Tuning a nanobody against a ribonuclease P protein

The starting design is a nanobody modelled against the ribonuclease P protein component of Candidatus Berkelbacteria, and it binds side-on in the model, using its framework as well as its CDR loops. All structures and binding outcomes here are computer predictions, not measurements.

Target: MLAKNNRLRDKKTISYIFKNGKRTNGSFFSLIYLPANENNFKAVFLIAKKVSKKATRRNRIRRLLSEAVRLIQKEKNLPKINLVVRVLFDPKEVKLDNIKKDFEKCFEKLS

Starting nanobody: QVQLQESGGGLVQAGGSLRLSCAASGNTGSIEAIGWYRQAPGKEREFVAAISSEGNTIYADSVKGRFTISRDNAKNTVYLQMNSLKPEDTAVYYCASSPNSYWGQGTQVTVSS

The predicted pose of the binder on its target:
């Protein structure tokens, strides 16, 4: 799980990012983002019911993606952005390390 | 409206190869990613691979190293190259678009031992 200060929670900020943010894609998720005023990284992971109808599975996907980003954070600085991660497909049977690499490639493009 | 059409399925011996195609038509600009799923008789549908509109790919562990997903933007077509096929790969293969959630009709792949 991401630390509390790395979690994007404000609904108005999330809506603003959806409307006005820059967009790029990983393999099974979309990234929508804007520069962060607080000079830090914040993210939210959004998993719609059409990706998986079971709430427990959606929570597991959220934890998996959060862990991938947290592993990157242990090795290098995260970009200073407010990030919405929109999940497009359930990454069942996808290894955590491959998800981490997917995020790394995306973050390199933001630099 | 998006329509997806799979093709390229068939019967193949273990160790063989097939290439599946997923042709997209209609409002294809709304597609951010195409995924392949498969469903064997009596089993739940399972994720196989996905490719984004920007070309990023990811694979289920059971197919990684054997299957390659790719895309031809000019033809609005996504391919699944399946090598070193095993009897366990026998299933109906479906492509699906996201976020708009359209599905193809499926194509049968049968791998004999």

Numbering is sequential along each chain. The binder's A33, Y37, A50 and S98 gather around target F89. CDR2 follows the target's T24 to F28 stretch, with binder I58 also touching target V94 and N98. Framework residues D61 and S62 meet target E93 and K95, while P99 in CDR3 rests on target R86 and L88. Each variant is built on the best design so far, the incumbent.

A33G+G35P makes predicted binding much weaker. In CDR1, glycine 33 lacks the methyl group that touched target F89. Proline 35 reaches that ring instead, but binder Y37 loses it. Both mutations change backbone flexibility, which may unsettle this patch.

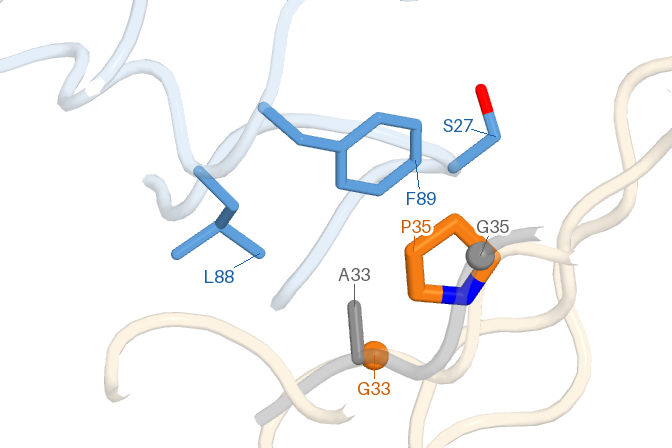
A33G+G35P near target S27, L88 and F89, with old side chains gray, new ones orange and target residues blue. Throughout, dashed lines are the polar contacts of just the one model drawn; the text goes by what most predictions agree on, which may be fewer bonds.

Following Y59F+P99T, the binder is expected to hold the target more tightly, and this variant becomes the incumbent. Position 59 only grazes the target either way, and threonine 99 gives up proline's contacts. Elsewhere, binder E32 settles against target N25 and L88, and Y37 hydrogen-bonds to the target D90 backbone, so the benefit may be indirect.

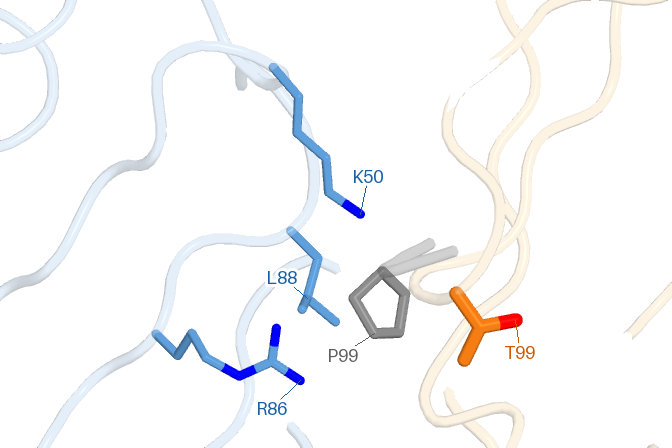
P99T with target K50, R86 and L88.

Swapped into the incumbent, I58V+F59Y+T99P+S101D severely impairs modelled binding. The nanobody adopts a different pose, in which valine 58 lies on target F89, away from isoleucine's site around target F28 and V94. Aspartate 101 forms a salt bridge with target K92, which apparently cannot repay the lost fit.

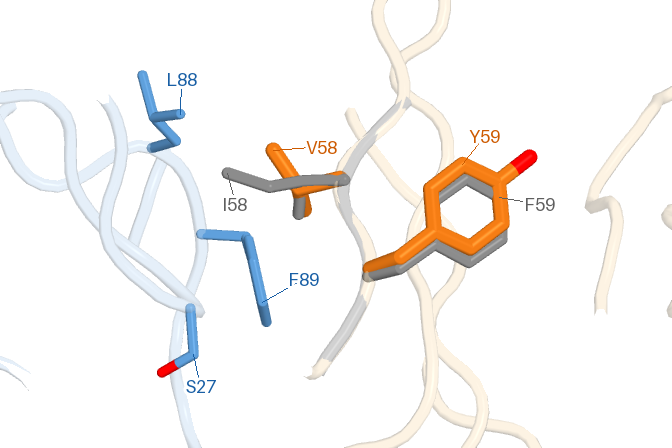
I58V+F59Y near target S27, L88 and F89, with the old binder laid onto the new pose.

The E54T+N56T+T57Y+S98M variant is dropped, with far poorer predicted binding. No reliable pose emerges. The mutations replace binder E54 and N56, which hydrogen-bonded to target T24 and the N25 backbone, and add bulk at 57 and at 98, beside target L88. The blame cannot be apportioned.

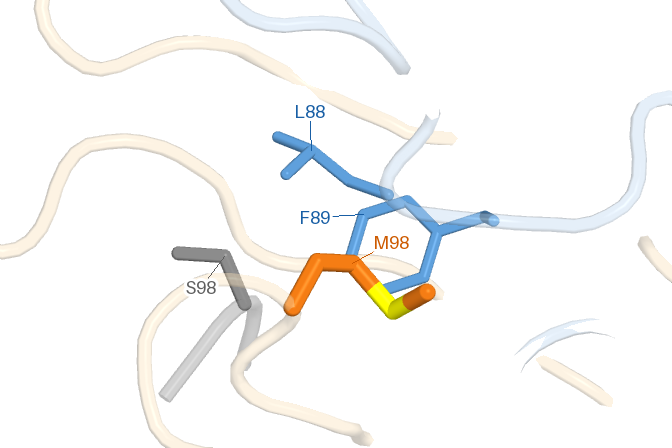
S98M near target L88 and F89, with the variant laid onto the earlier pose.

G35E+S52G+I58Y+S97P seems to diminish predicted affinity sharply. The model cannot place this binder with confidence. Glutamate 35 would bring a charge close to the nonpolar target F89, and tyrosine may be too broad for the site I58 filled. Glycine 52 also removes a side chain that touched target N25.

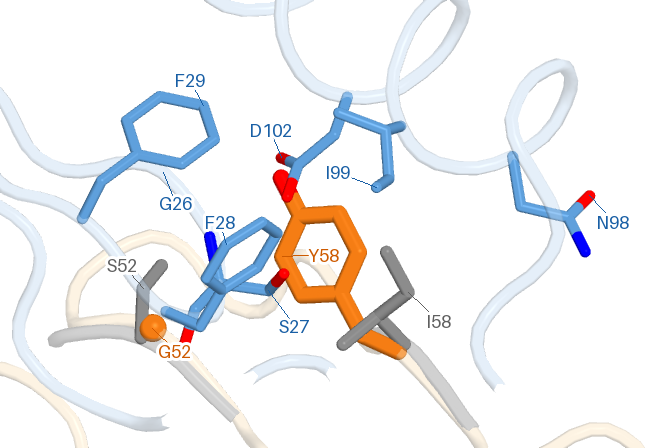
I58Y+S52G near target G26 to F29, N98, I99 and D102, with the variant laid onto the earlier pose.

The A50N+E54W+N56Y+T57Q variant is computed to engage the target far less strongly than the incumbent. Its placement is uncertain too. Plausibly, a polar asparagine suits target F89 less well than alanine 50 did, and large rings at 54 and 56 crowd the polar surface around target T24 to S27.

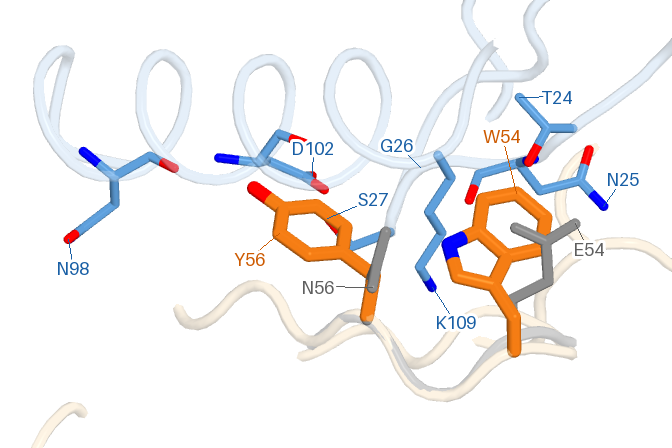
N56Y+E54W near target T24 to S27, D102 and K109, with the variant laid onto the earlier pose.

I58M+T99P makes predicted binding stronger and is carried forward. Methionine 58 keeps target F28, V94 and N98, and trades S27 and I99 for D102; its long, flexible side chain may follow this surface well. The restored proline 99 again lies on target R86 and L88, and binder S98 recovers its hydrogen bond to the L88 backbone. Either mutation could be responsible.

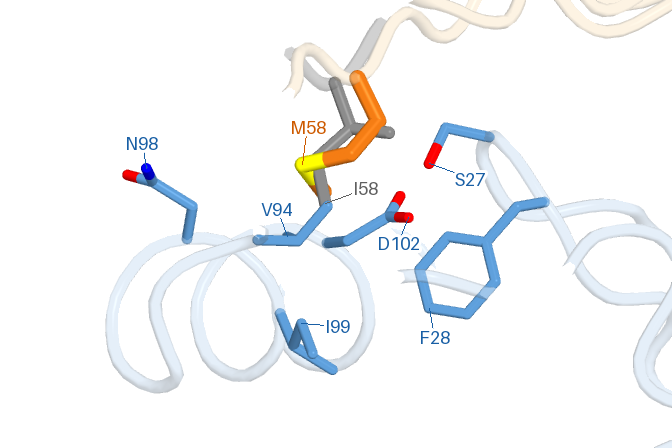
I58M with target S27, F28, V94, N98, I99 and D102.

Following I51V+S101A, the binder is expected to hold the target much less tightly. Before and after, binder position 51 merely brushes target S27, and position 101 brushes target K50. The contacts do not explain the loss.

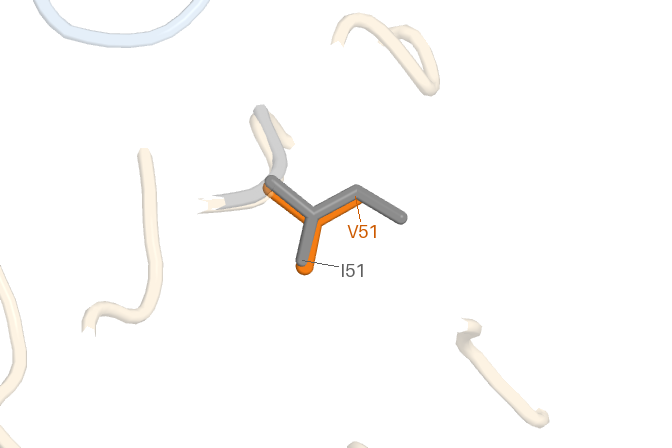
I51V, with no target residue close enough to be drawn.

Introduced into the incumbent, T57S+M58V impairs modelled binding. Position 57 stays marginal. Valine 58 touches target S27, F28 and V94 but no longer N98 or D102, suggesting that it is too short. Binder Y37 and E54 also lose hydrogen bonds to the target backbone.

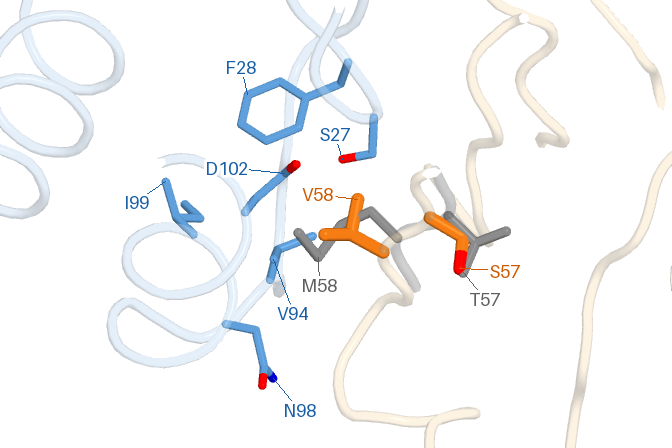
M58V+T57S with target S27, F28, V94, N98, I99 and D102.

The E32T+S52L variant is set aside, as it is predicted to bind far worse. It has no dependable pose. Binder E32 hydrogen-bonded to target S30, and S52 to the target G26 backbone. Threonine may lack the reach for the former, and leucine has no hydroxyl for the latter.

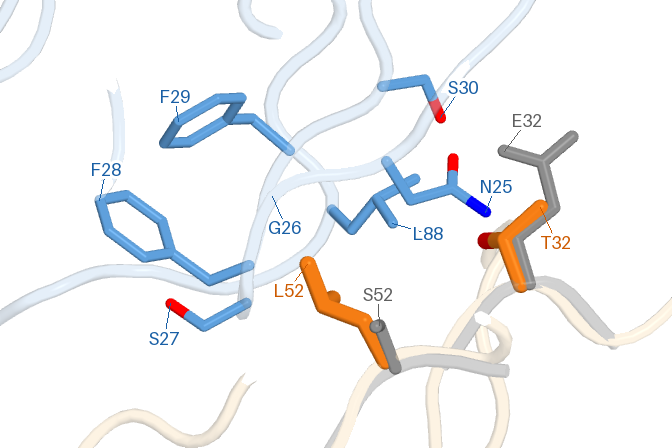
S52L+E32T near target N25 to S30 and L88, with the variant laid onto the earlier pose.

E54T+T57A+F59Y+S98G appears to enhance predicted affinity, giving a new incumbent. Threonine 54 retains a hydrogen bond to the target N25 backbone but gives up target T24 and the salt bridge with K109. Glycine 98 only skims target L88 and F89, and positions 57 and 59 remain peripheral. Binder N56 switches its hydrogen bond from the target N25 backbone to D102. Smaller side chains may let the loops settle better, though no mutation can be credited alone.

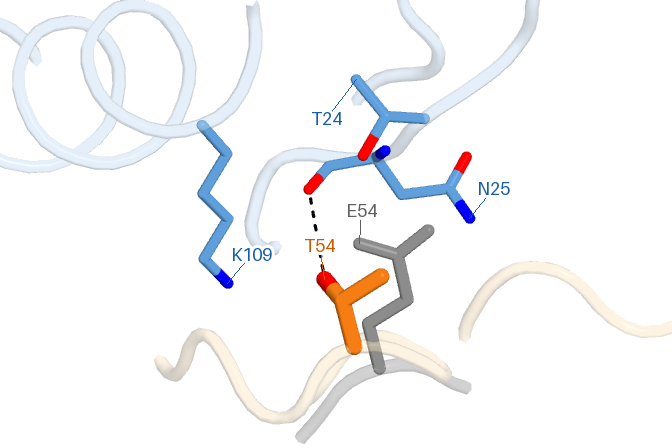
E54T with target T24, N25 and K109.

The A33E+A96I variant is modelled as engaging the target much less strongly than the incumbent. Both alanines were near target F89. In a different pose, glutamate 33 lies against target F18 and forms a salt bridge with R23, while isoleucine 96 grazes target R86. Added charge and bulk probably displace the binder from F89.

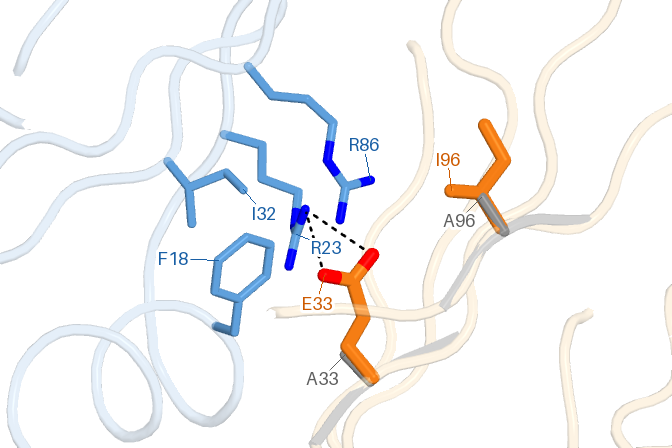
A33E+A96I near target F18, R23, I32 and R86, with the old binder laid onto the new pose.

S52H+S53G+N56D+A57I makes computed binding far weaker. The pose shifts. Histidine 52 hydrogen-bonds to target N25 and the G26 backbone, but glycine 53 loses its bond to N25, and isoleucine 57 finds no lasting contact. Aspartate 56 loses target D102, as like charges might. The framework's D61 salt bridge and S62 hydrogen bond also break.

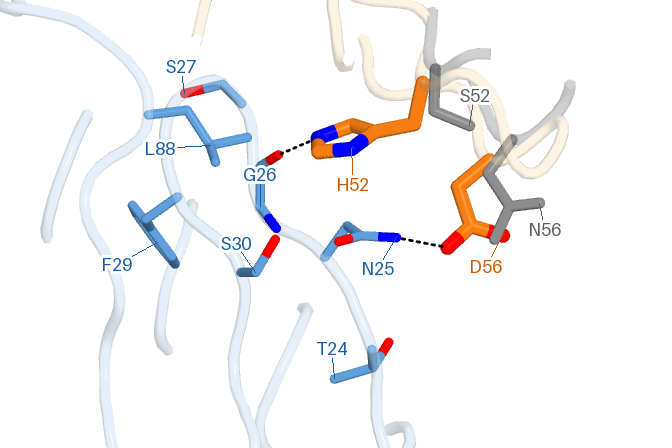
N56D+S52H near target T24 to S27, S30 and L88, with the old binder laid onto the new pose.

With G35L+S101Y, the binder is expected to grip the target far less tightly. The model settles on no clear pose. Binder G35 and S101 were only just in contact with target F89 and K50, respectively, but light contact need not mean there is room for a large side chain.

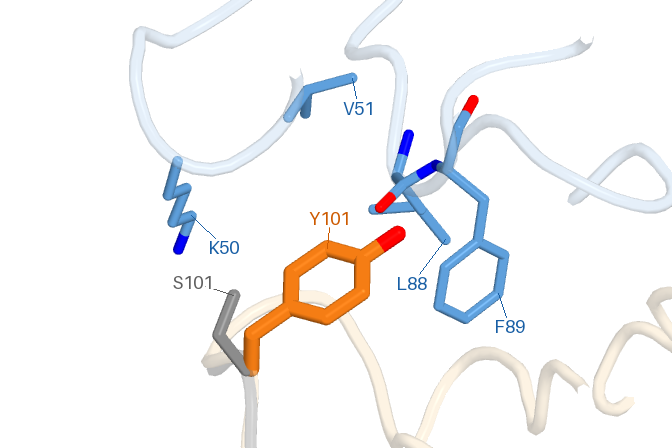
S101Y near target K50, V51, L88 and F89, with the variant laid onto the earlier pose.

Placed in the incumbent, E32I+N56Q+A57G+S101R greatly impairs predicted binding. No convincing complex forms. Isoleucine cannot reproduce binder E32's hydrogen bond to target S30 or its salt bridge with target R86. Glutamine 56 may overshoot target D102, and arginine 101 would bring positive charge near target K50.

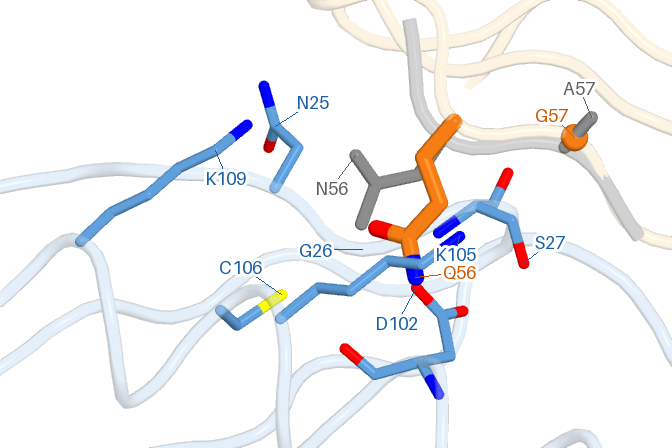
N56Q+A57G near target N25 to S27, D102 and K105, with the variant laid onto the earlier pose.

The E32S+P99D variant is discarded, with much worse predicted binding. Its pose is unresolved. Both original residues touched target R86, and binder P99 also made a backbone hydrogen bond to target K50. Moving the negative charge from 32 to 99 apparently does not replace that arrangement.

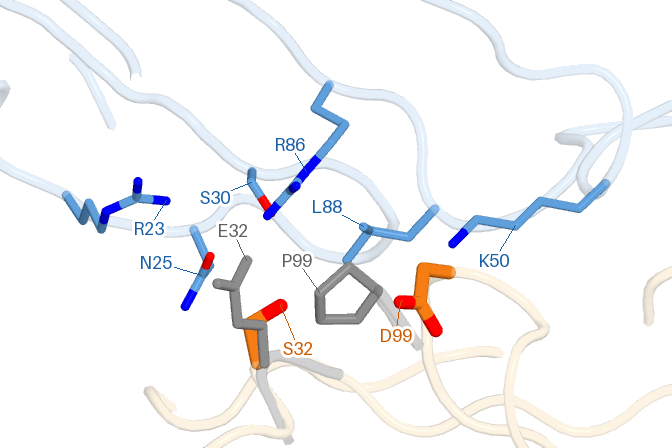
P99D+E32S near target N25, S30, K50, R86 and L88, with the variant laid onto the earlier pose.

The best design overall differs from the start by E54T+T57A+I58M+S98G. It is predicted to bind far better, with a confidently modelled interface.

Final nanobody: QVQLQESGGGLVQAGGSLRLSCAASGNTGSIEAIGWYRQAPGKEREFVAAISSTGNAMYADSVKGRFTISRDNAKNTVYLQMNSLKPEDTAVYYCASGPNSYWGQGTQVTVSS

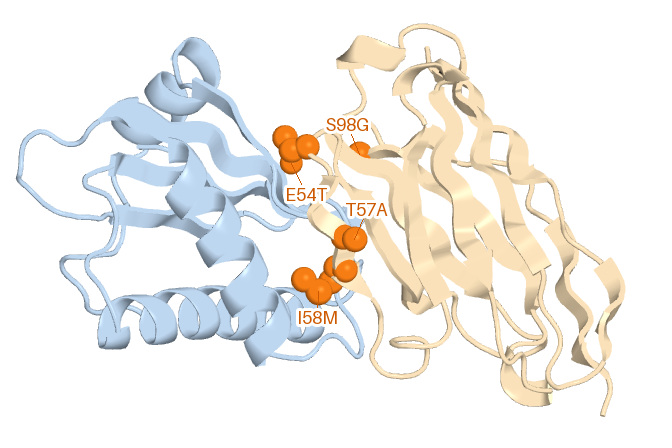
The final complex, with the target pale blue, the binder pale orange and side chains that differ from the start as orange spheres.

Because mutations always came in groups, preferences at single positions are inferences. The predictions favor a snug nonpolar seat for target F89, with binder A33 and A50 small, Y37 and F47 aromatic, and G35 left bare. They favor methionine at 58, spanning target F28, V94, N98 and D102. Along target N25 to S27, they favor compact polar side chains in binder S52, S53, T54 and N56, the last also bonding to target D102. Binder E32 supplies an acid for target S30 and R86, P99 meets target K50 and R86, and D61 and S62 secure target E93 and K95.

The predictions argue against adding bulk or charge around target F89, placing large rings in CDR2 where it meets target T24 to F28, and replacing binder E32, S52 or N56. Even binder S101, which hardly touches the target, is replaced only in variants that fare badly. Salt bridges alone are a poor guide: the best design forgoes the one to target K109, while new ones to target K92 and R23 accompany altered poses and much weaker predicted binding.